# Editing an antibody interface against nucleoid-associated protein A2478_02985

The antibody Fv studied here covers a mostly helical surface of nucleoid-associated protein A2478_02985. The helical part is rich in acidic and basic side chains, and beside it a short strand leads into a loop bearing a tryptophan.

Target sequence: MFNKLKNFKELRDQAKQLQSQLSTETAEGSGAWGKVKVIMNGNQEVQSVIIEPEMLADKEKLEGALKEAINDAIKKIQRIMAMKMQQGGFSLPGM

Starting design: VH: EVQLVESGGGLVQPGGSLRLSCAASGFTFSLYEMHWVRQAPGKGLEWVASIILWSGKTYYADSVKGRFTISADTSKNTAYLQMNSLRAEDTAVYYCARGSEESTFYIDYWGQGTLVTVSS VL: DIQMTQSPSSLSASVGDRVTITCRASQSVDSYFAWYQQKPGKAPKLLIYSAWFPMSGVPSRFSGSRSGTDFTLTISSLQPEDFATYYCQQANSYPYTFGQGTKVEIK

Modelled complex:
Amino acid sequence: MFNKLKNFKELRDQAKQLQSQLSTETAEGSGAWGKVKVIMNGNQEVQSVIIEPEMLADKEKLEGALKEAINDAIKKIQRIMAMKMQQGGFSLPGM
Amino acid sequence: EVQLVESGGGLVQPGGSLRLSCAASGFTFSLYEMHWVRQAPGKGLEWVASIILWSGKTYYADSVKGRFTISADTSKNTAYLQMNSLRAEDTAVYYCARGSEESTFYIDYWGQGTLVTVSS
Amino acid sequence: DIQMTQSPSSLSASVGDRVTITCRASQSVDSYFAWYQQKPGKAPKLLIYSAWFPMSGVPSRFSGSRSGTDFTLTISSLQPEDFATYYCQQANSYPYTFGQGTKVEIK
Repeated sequence: MFNKLKNFKELRDQAKQLQSQLSTETAEGSGAWGKVKVIMNGNQEVQSVIIEPEMLADKEKLEGALKEAINDAIKKIQRIMAMKMQQGGFSLPGM
Repeated sequence: EVQLVESGGGLVQPGGSLRLSCAASGFTFSLYEMHWVRQAPGKGLEWVASIILWSGKTYYADSVKGRFTISADTSKNTAYLQMNSLRAEDTAVYYCARGSEESTFYIDYWGQGTLVTVSS
Repeated sequence: DIQMTQSPSSLSASVGDRVTITCRASQSVDSYFAWYQQKPGKAPKLLIYSAWFPMSGVPSRFSGSRSGTDFTLTISSLQPEDFATYYCQQANSYPYTFGQGTKVEIK
């Protein structure tokens, strides 16, 4: 019983540590070769969106570039997390 | 300067095997996707295989699935294409190519290609 | 698999002509779409990405457009160095697929 409670506390503390570490990692996703940028952290939280004014002239191009920037940011964050797991050997909670 | 140099092409009989190499330099190899794209003489481009180096995930065209294996050795900055059970229709110039750093969806660097000829 | 149908297969044009090449995807690829230029004996070069946007250093005479699943490459005033084969490619999903190519030749 005490071992199960201790293991639960350990998992919770590991999850909080992982979340804090992920929030300090960032990546920049790009659409329209940098005319739309999305900055995202390791928890996949958008930190900023930067759009060059010329992109505002065409709704369809802007929507496409923004989707590309978001998905590019997600992919780059996944890349960062994979590299950290190789280097540091972090265990994700529930793994 | 990004460079991709293919090697290992040659003449091989049907049913044979060949291993292609792609030596990469000028970038942090493990952060990218690598692709093999082939072009039969006088024909168009055909995507063959990809490896996402930071995850190890691989993808194959249906025409080569089960016969070809894409792999990489990040310590040597080298991607490989192991080609088994080769057929005449596998005759092509084989390019290795790298996914773009600017946008991870597109291919922006290509090697010079290496010729594979599958013939009796 | 997403089929990319490119037309025409070849065309002859004079220097200064406006050239239009089209590519149709068999299903939606959103704007995950590229044009490549390949000169004889050379590897392909990425020309237009995300349907509309030229790569750095690509001359302004090259432009891309999209209407649904139909994509167009336009060369507004053909130059001698533009004689090449052009390929479309979808980058929406694996397997990546190319169009069969359009050879642009001097008249």

Every structure and every change in binding described here is a computer prediction, not a measurement. Binder residues carry H: for the heavy chain or L: for the light chain, and target residues have no prefix. Numbering is sequential along each chain rather than following an antibody scheme. Each variant is made from the running best, initially the starting design, and compared with it.

## 1. H:W54F, L:Y49E and L:F53I

This variant replaces three aromatic residues. H:W54, in CDR-H2, packs against Q78, R79 and A82. The framework residue L:Y49 lies against A32 and W33 and hydrogen-bonds to their backbone, while L:F53, in CDR-L2, touches A32, M55 and K61.

The modelled interaction gets much weaker, and the starting design is kept. No reliable complex emerges, so the new contacts are unknown. Lost aromatic surface is a plausible cause, but the three edits cannot be separated here.

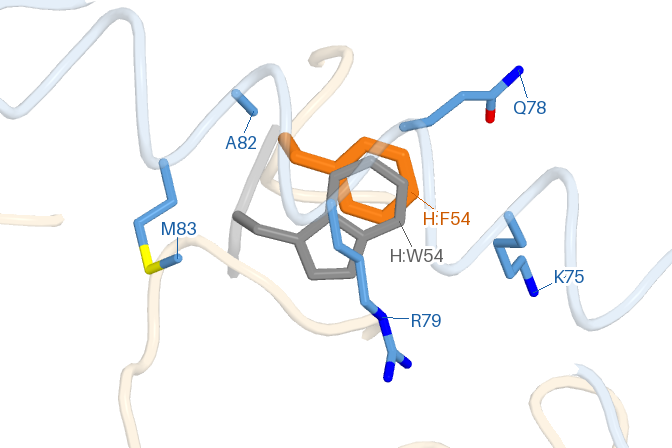
H:W54F beside K75, Q78, R79, A82 and M83, with the old side chain gray, the new one orange and target residues blue. These views use one predicted model apiece and draw its polar contacts as dashes; the description keeps to bonds found in a majority of the models.

## 2. H:W54Q

H:W54 now changes alone, trading the ring that rests on Q78, R79 and A82 for a flexible amide.

Again the modelled interaction is much weaker, with no dependable pose, and the edit is dropped. Tryptophan probably supplies a broad cover for alanine and the aliphatic parts of its neighbours, which glutamine cannot match.

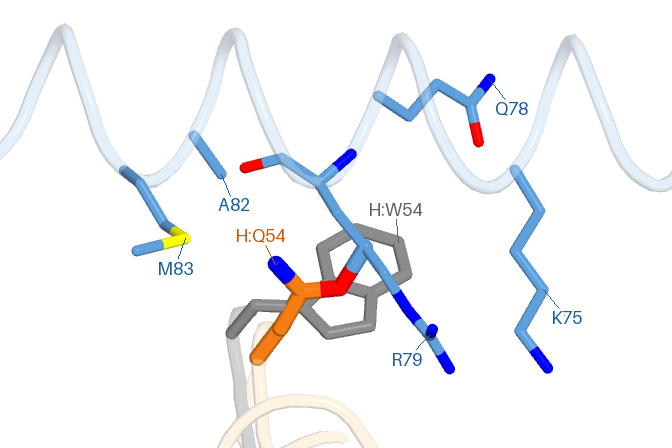
H:W54Q with target residues K75, Q78, R79, A82 and M83.

## 3. L:M55R

L:M55, in CDR-L2, packs against W33. The edit substitutes another long side chain, this one positively charged.

The modelled interaction is essentially unchanged, so the starting design remains the running best. Arginine also lies against W33. L:F53 reaches A65 and L:S56 touches W33, but H:S103 loses its hydrogen bond to E68, and these shifts may offset one another.

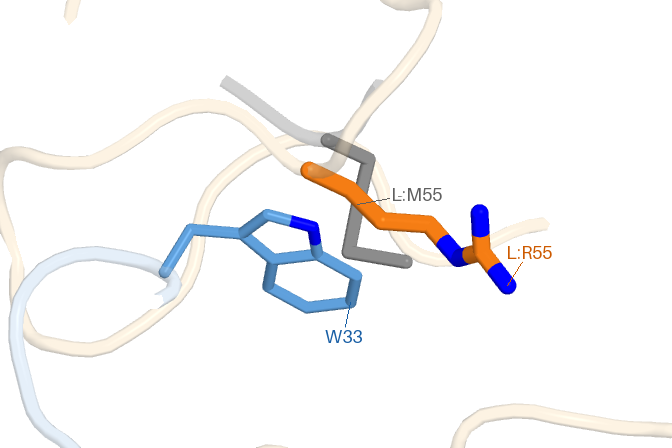
L:M55R next to the target's W33.

## 4. H:L31Y, H:S103N and L:M55R

H:L31, in CDR-H1, touches R79 and M83 and bonds to R79 through its backbone. H:S103, in CDR-H3, hydrogen-bonds to E68. Both change together with L:M55, the neighbour of W33.

The modelled interaction gets stronger, and all three edits enter the running best. H:Y31 and L:R55 preserve their predecessors' contacts. H:N103 holds E68 and also reaches the backbone of S30, while L:S31 gains a hydrogen bond to E68. An amide bridging strand and helix could help, but no single edit can be credited.

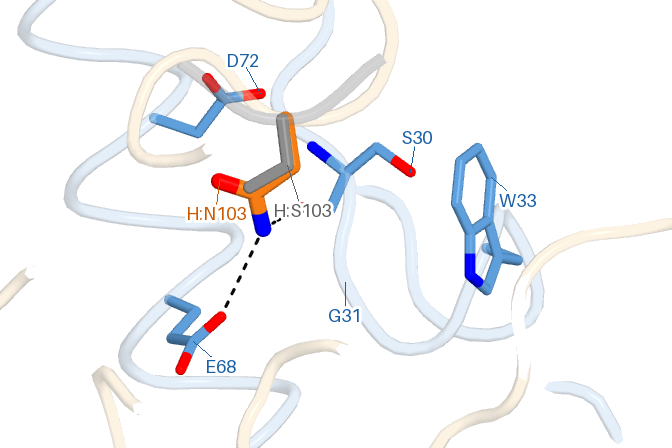
H:S103N among S30, G31, W33, E68 and D72.

## 5. H:Y106W

H:Y106, in CDR-H3, both packs against E68 and hydrogen-bonds to it. Tryptophan offers a larger ring with a different donor.

Little changes in the modelled interaction, and tyrosine stays. The indole keeps the hydrogen bond without the packing, and nearby contacts are both gained and lost. Either aromatic donor appears adequate beside this carboxylate.

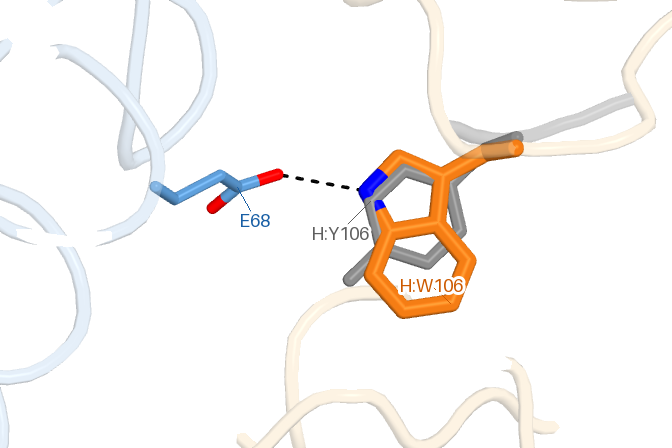
H:Y106W beside the target's E68.

## 6. L:S56I

L:S56, in CDR-L2, only grazes W33. The edit puts a branched hydrocarbon in place of its hydroxyl-bearing side chain.

This variant has a stronger modelled interaction and becomes the running best. Isoleucine makes no lasting contact with the target, although the backbone of H:E102 gains a hydrogen bond to K76. The contacts do not explain the gain well, and the effect may be indirect.

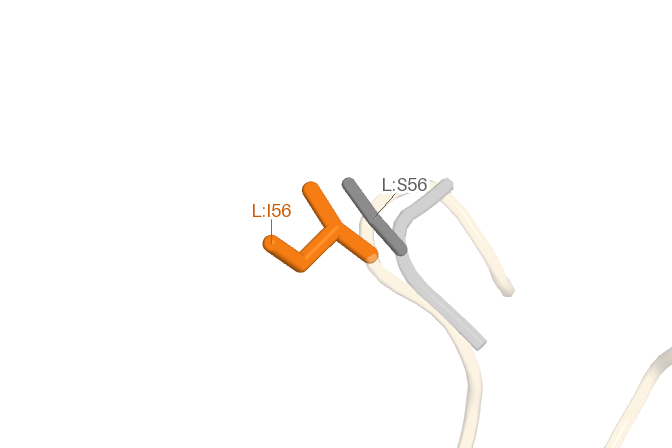
L:S56I, with no target residue close enough to be drawn.

## 7. H:E102Y

H:E102, in CDR-H3, hydrogen-bonds to S30 and the backbone of G34, packs against S30 and W33, and bonds to K76 through its own backbone. Tyrosine replaces its carboxylate with a bulky neutral ring.

The modelled interaction gets much weaker, so glutamate is retained. Tyrosine still touches W33 and makes a backbone bond to S30, but the links to G34 and K76 disappear, as does the salt bridge from H:E101 to R79. The ring probably fits this polar site poorly and disturbs its neighbours.

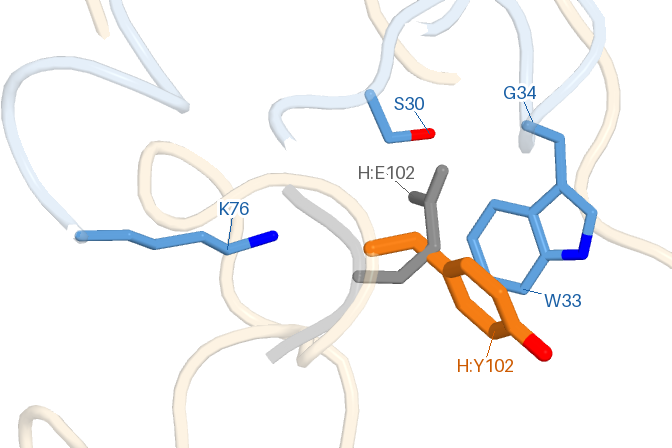
H:E102Y with S30, W33, G34 and K76.

## 8. H:E102D

The same glutamate, which links S30, W33, G34 and K76, is now shortened by one methylene.

The modelled interaction holds about level, and the edit is not adopted. Aspartate keeps the contacts with S30, W33 and K76 but not the bond to G34. Taken with variant 7, this suggests that a compact acidic group matters more here than exact reach.

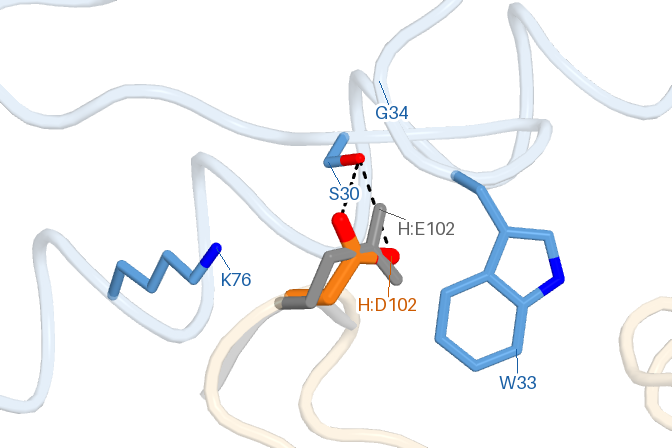
H:E102D with S30, W33, G34 and K76.

## 9. L:Y32W

L:Y32, in CDR-L1, rests against E68 and hydrogen-bonds to N71. The edit enlarges the ring and removes the hydroxyl.

The result is a weaker modelled interaction, and the running best stands. Tryptophan packs against both E68 and N71 but forms no hydrogen bond with them, and H:E102 loses its bond to K76. Extra bulk seems not to make up for the missing polar contact.

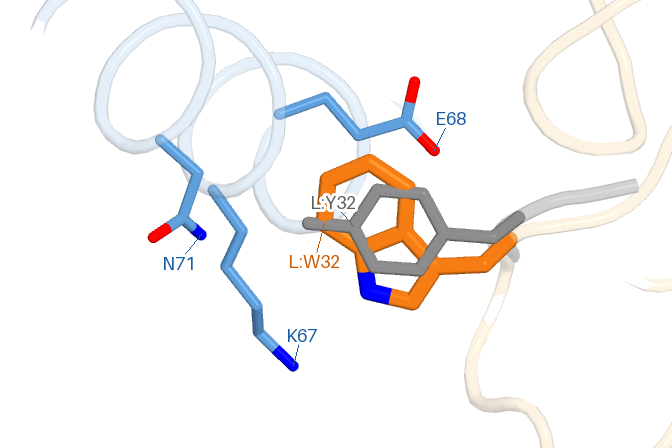
L:Y32W near K67, E68 and N71.

## 10. L:F53Y

L:F53 nestles among A32, M55, K61 and A65, and its backbone bonds to W33. The edit adds a hydroxyl at the tip of the ring.

Small as the change is, the modelled interaction gets much weaker, and phenylalanine stays. Of those contacts tyrosine keeps only A32, and L:L46 loses its packing against W33. This largely nonpolar niche probably has neither room nor a partner for the hydroxyl.

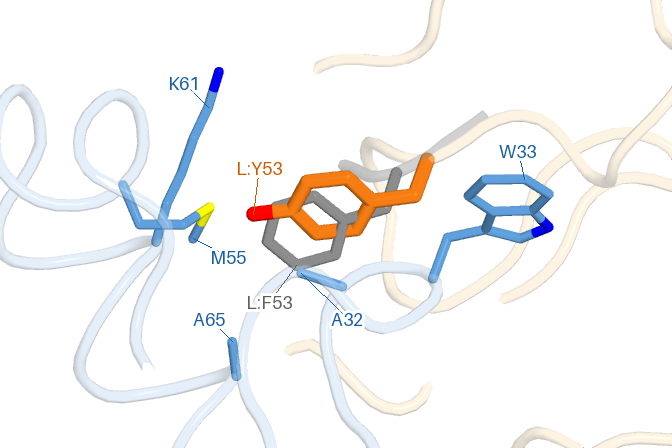
L:F53Y among A32, W33, M55, K61 and A65.

## 11. H:E101D

H:E101, in CDR-H3, forms a salt bridge with R79 and a backbone hydrogen bond to K76. Aspartate carries the same charge on a shorter arm.

A much weaker modelled interaction follows, and the edit is discarded. The backbone bond survives but the salt bridge does not, and H:E102 and H:N103 also lose hydrogen bonds. In contrast to its neighbour, this position appears to need the full length of glutamate.

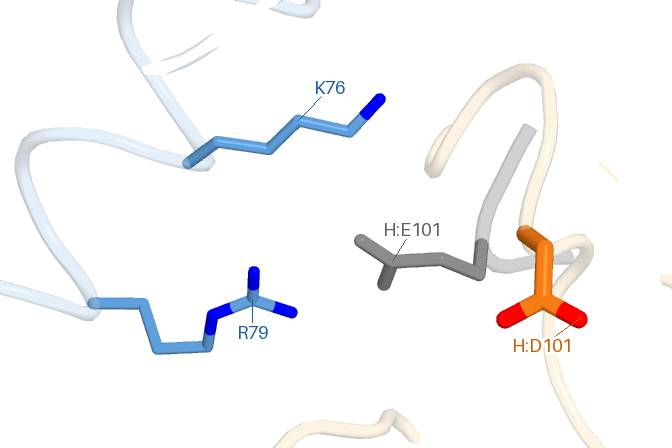
H:E101D beside K76 and R79.

## 12. L:S31T, L:Y32R and L:S50I

These three positions surround E68. L:S31, in CDR-L1, and L:S50, in CDR-L2, hydrogen-bond to it, while L:Y32 packs against it and bonds to N71.

On balance the modelled interaction is about the same, and none of the edits is kept. All three new side chains pack against E68. Threonine preserves its hydrogen bond and arginine adds a salt bridge, but the bonds from L:Y32 to N71 and from L:S50 and H:N103 to E68 are gone. The charge pair may compensate, though the individual effects are unresolved.

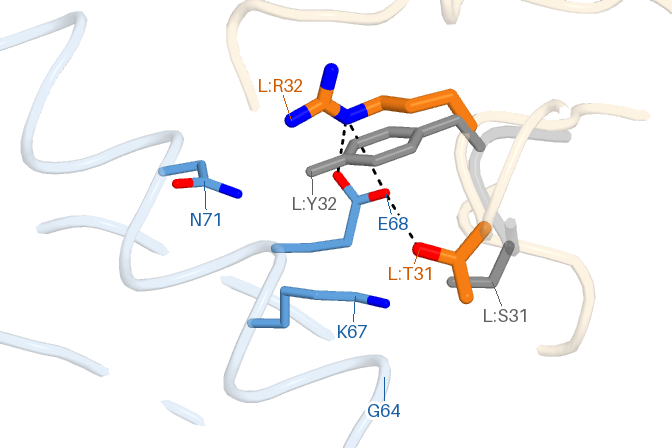
L:Y32R and L:S31T with G64, K67, E68 and N71.

## 13. L:F53L

L:F53, in its niche among A32, M55, K61 and A65, is changed to a smaller, nonaromatic hydrophobic residue.

The modelled interaction gets much weaker, with no trustworthy arrangement of the complex, and phenylalanine is retained. Since tyrosine also does poorly, the niche seems to call for both the shape and the nonpolar character of a plain phenyl ring.

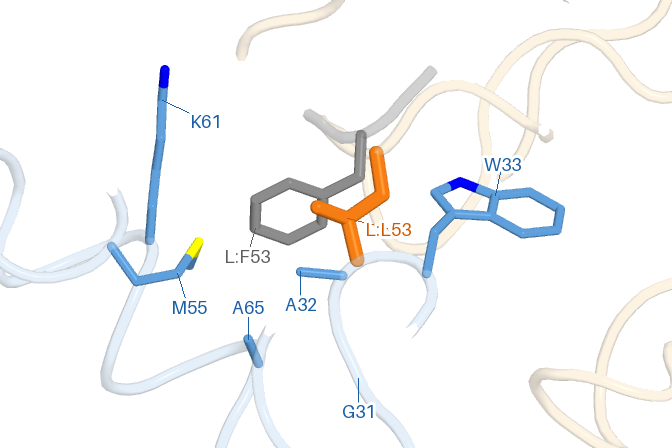
L:F53L, laid onto the earlier design's pose, with G31, A32, W33, M55, K61 and A65.

## 14. L:R55M

L:R55 lies against W33. This edit restores the methionine of the starting design.

The reversal makes the modelled interaction much weaker, so arginine stays. Methionine still touches W33, but L:L46 and the L:F53 backbone lose their contacts with it, and H:E102 lets go of K76. Arginine can stack on an indole, yet it brought no gain in variant 3. Its value therefore appears to depend on the other edits now present.

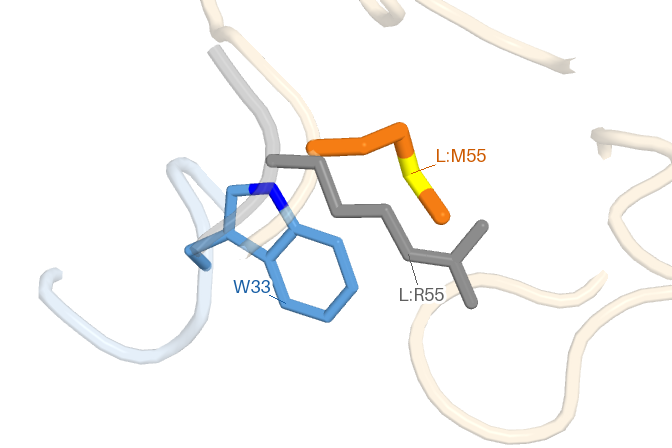
L:R55M next to the target's W33.

## 15. L:Y32L

L:Y32, which covers E68 and bonds to N71, gives up both its ring and its hydroxyl.

The modelled interaction becomes much weaker, and tyrosine is kept. Leucine touches E68 but not N71, L:S31 loses its bond to E68, and L:L46 and L:F53 lose contact with W33. Together with variants 9 and 12, this suggests that the position benefits from a polar link to the helix as well as packing.

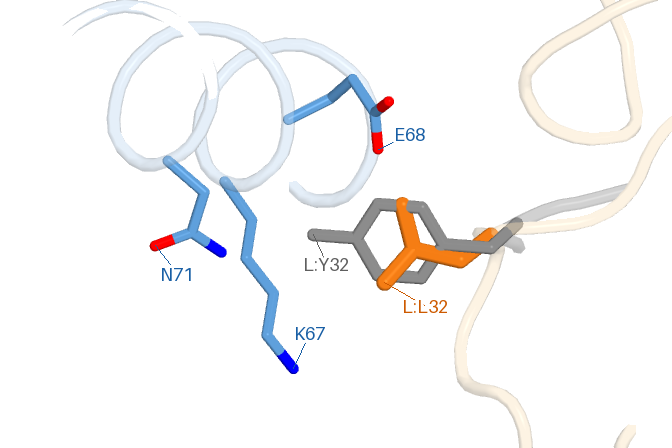
L:Y32L near K67, E68 and N71.

## 16. L:S50N

L:S50 hydrogen-bonds to E68. Asparagine is somewhat longer and can both donate and accept through its amide.

The modelled interaction gets stronger, and this variant becomes the running best. Asparagine keeps the bond to E68, packs against that residue and adds a hydrogen bond to the backbone of A32, while H:Y31 loses its packing against R79. Tying the target's loop to its helix is the likely benefit.

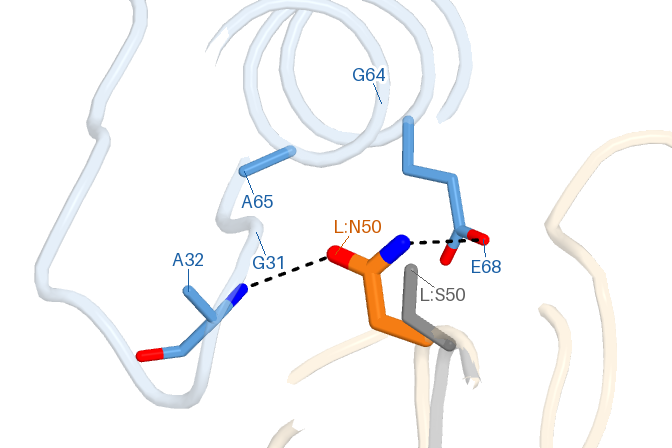
L:S50N among G31, A32, G64, A65 and E68.

## The resulting design

Variant 16 is the best overall, carrying H:L31Y, H:S103N, L:S50N, L:M55R and L:S56I. Its modelled interaction is much stronger than that of the starting design, and its interface is predicted with confidence.

Final design: VH: EVQLVESGGGLVQPGGSLRLSCAASGFTFSYYEMHWVRQAPGKGLEWVASIILWSGKTYYADSVKGRFTISADTSKNTAYLQMNSLRAEDTAVYYCARGSEENTFYIDYWGQGTLVTVSS VL: DIQMTQSPSSLSASVGDRVTITCRASQSVDSYFAWYQQKPGKAPKLLIYNAWFPRIGVPSRFSGSRSGTDFTLTISSLQPEDFATYYCQQANSYPYTFGQGTKVEIK

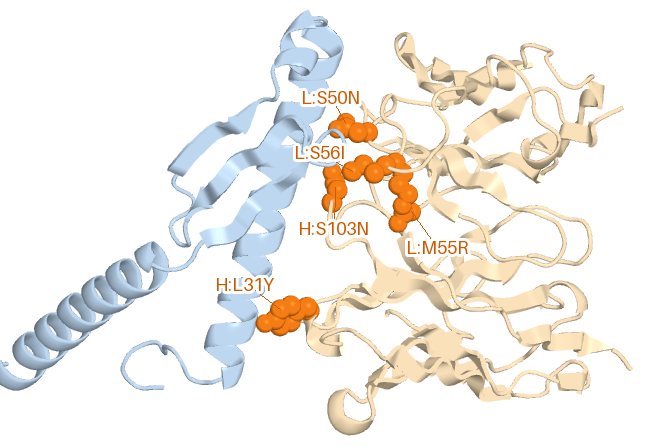
The final complex, with the target pale blue, the binder pale orange and the side chains that differ from the start shown as orange spheres.

## What this target wants from a binder

The predictions favor aromatic packing at two sites: tryptophan at H:54 over Q78, R79, A82 and M83, and phenylalanine at L:53 among A32, M55, K61 and A65. Between them, W33 is contacted by L:L46, L:Y49, L:R55 and H:E102. Arginine at L:55 is preferred in the company of the other adopted edits, and isoleucine at L:56 helps for reasons the contacts leave unclear.

On the polar surface, the predictions favor a full-length glutamate at H:101 for R79, either acid at H:102 near S30, and tyrosine at L:32 for E68 and N71. E68 is ringed by hydrogen-bond donors, including asparagines at L:50 and H:103 that also reach the target's backbone, though only the former was tested alone. H:E33, H:T104, H:F105 and L:D30 also engage the helix but were never varied.

The predictions argue against glutamine at H:54, tyrosine or leucine at L:53, a shorter acid at H:101, a bulky ring at H:102, and side chains at L:32 that pack without making a polar contact.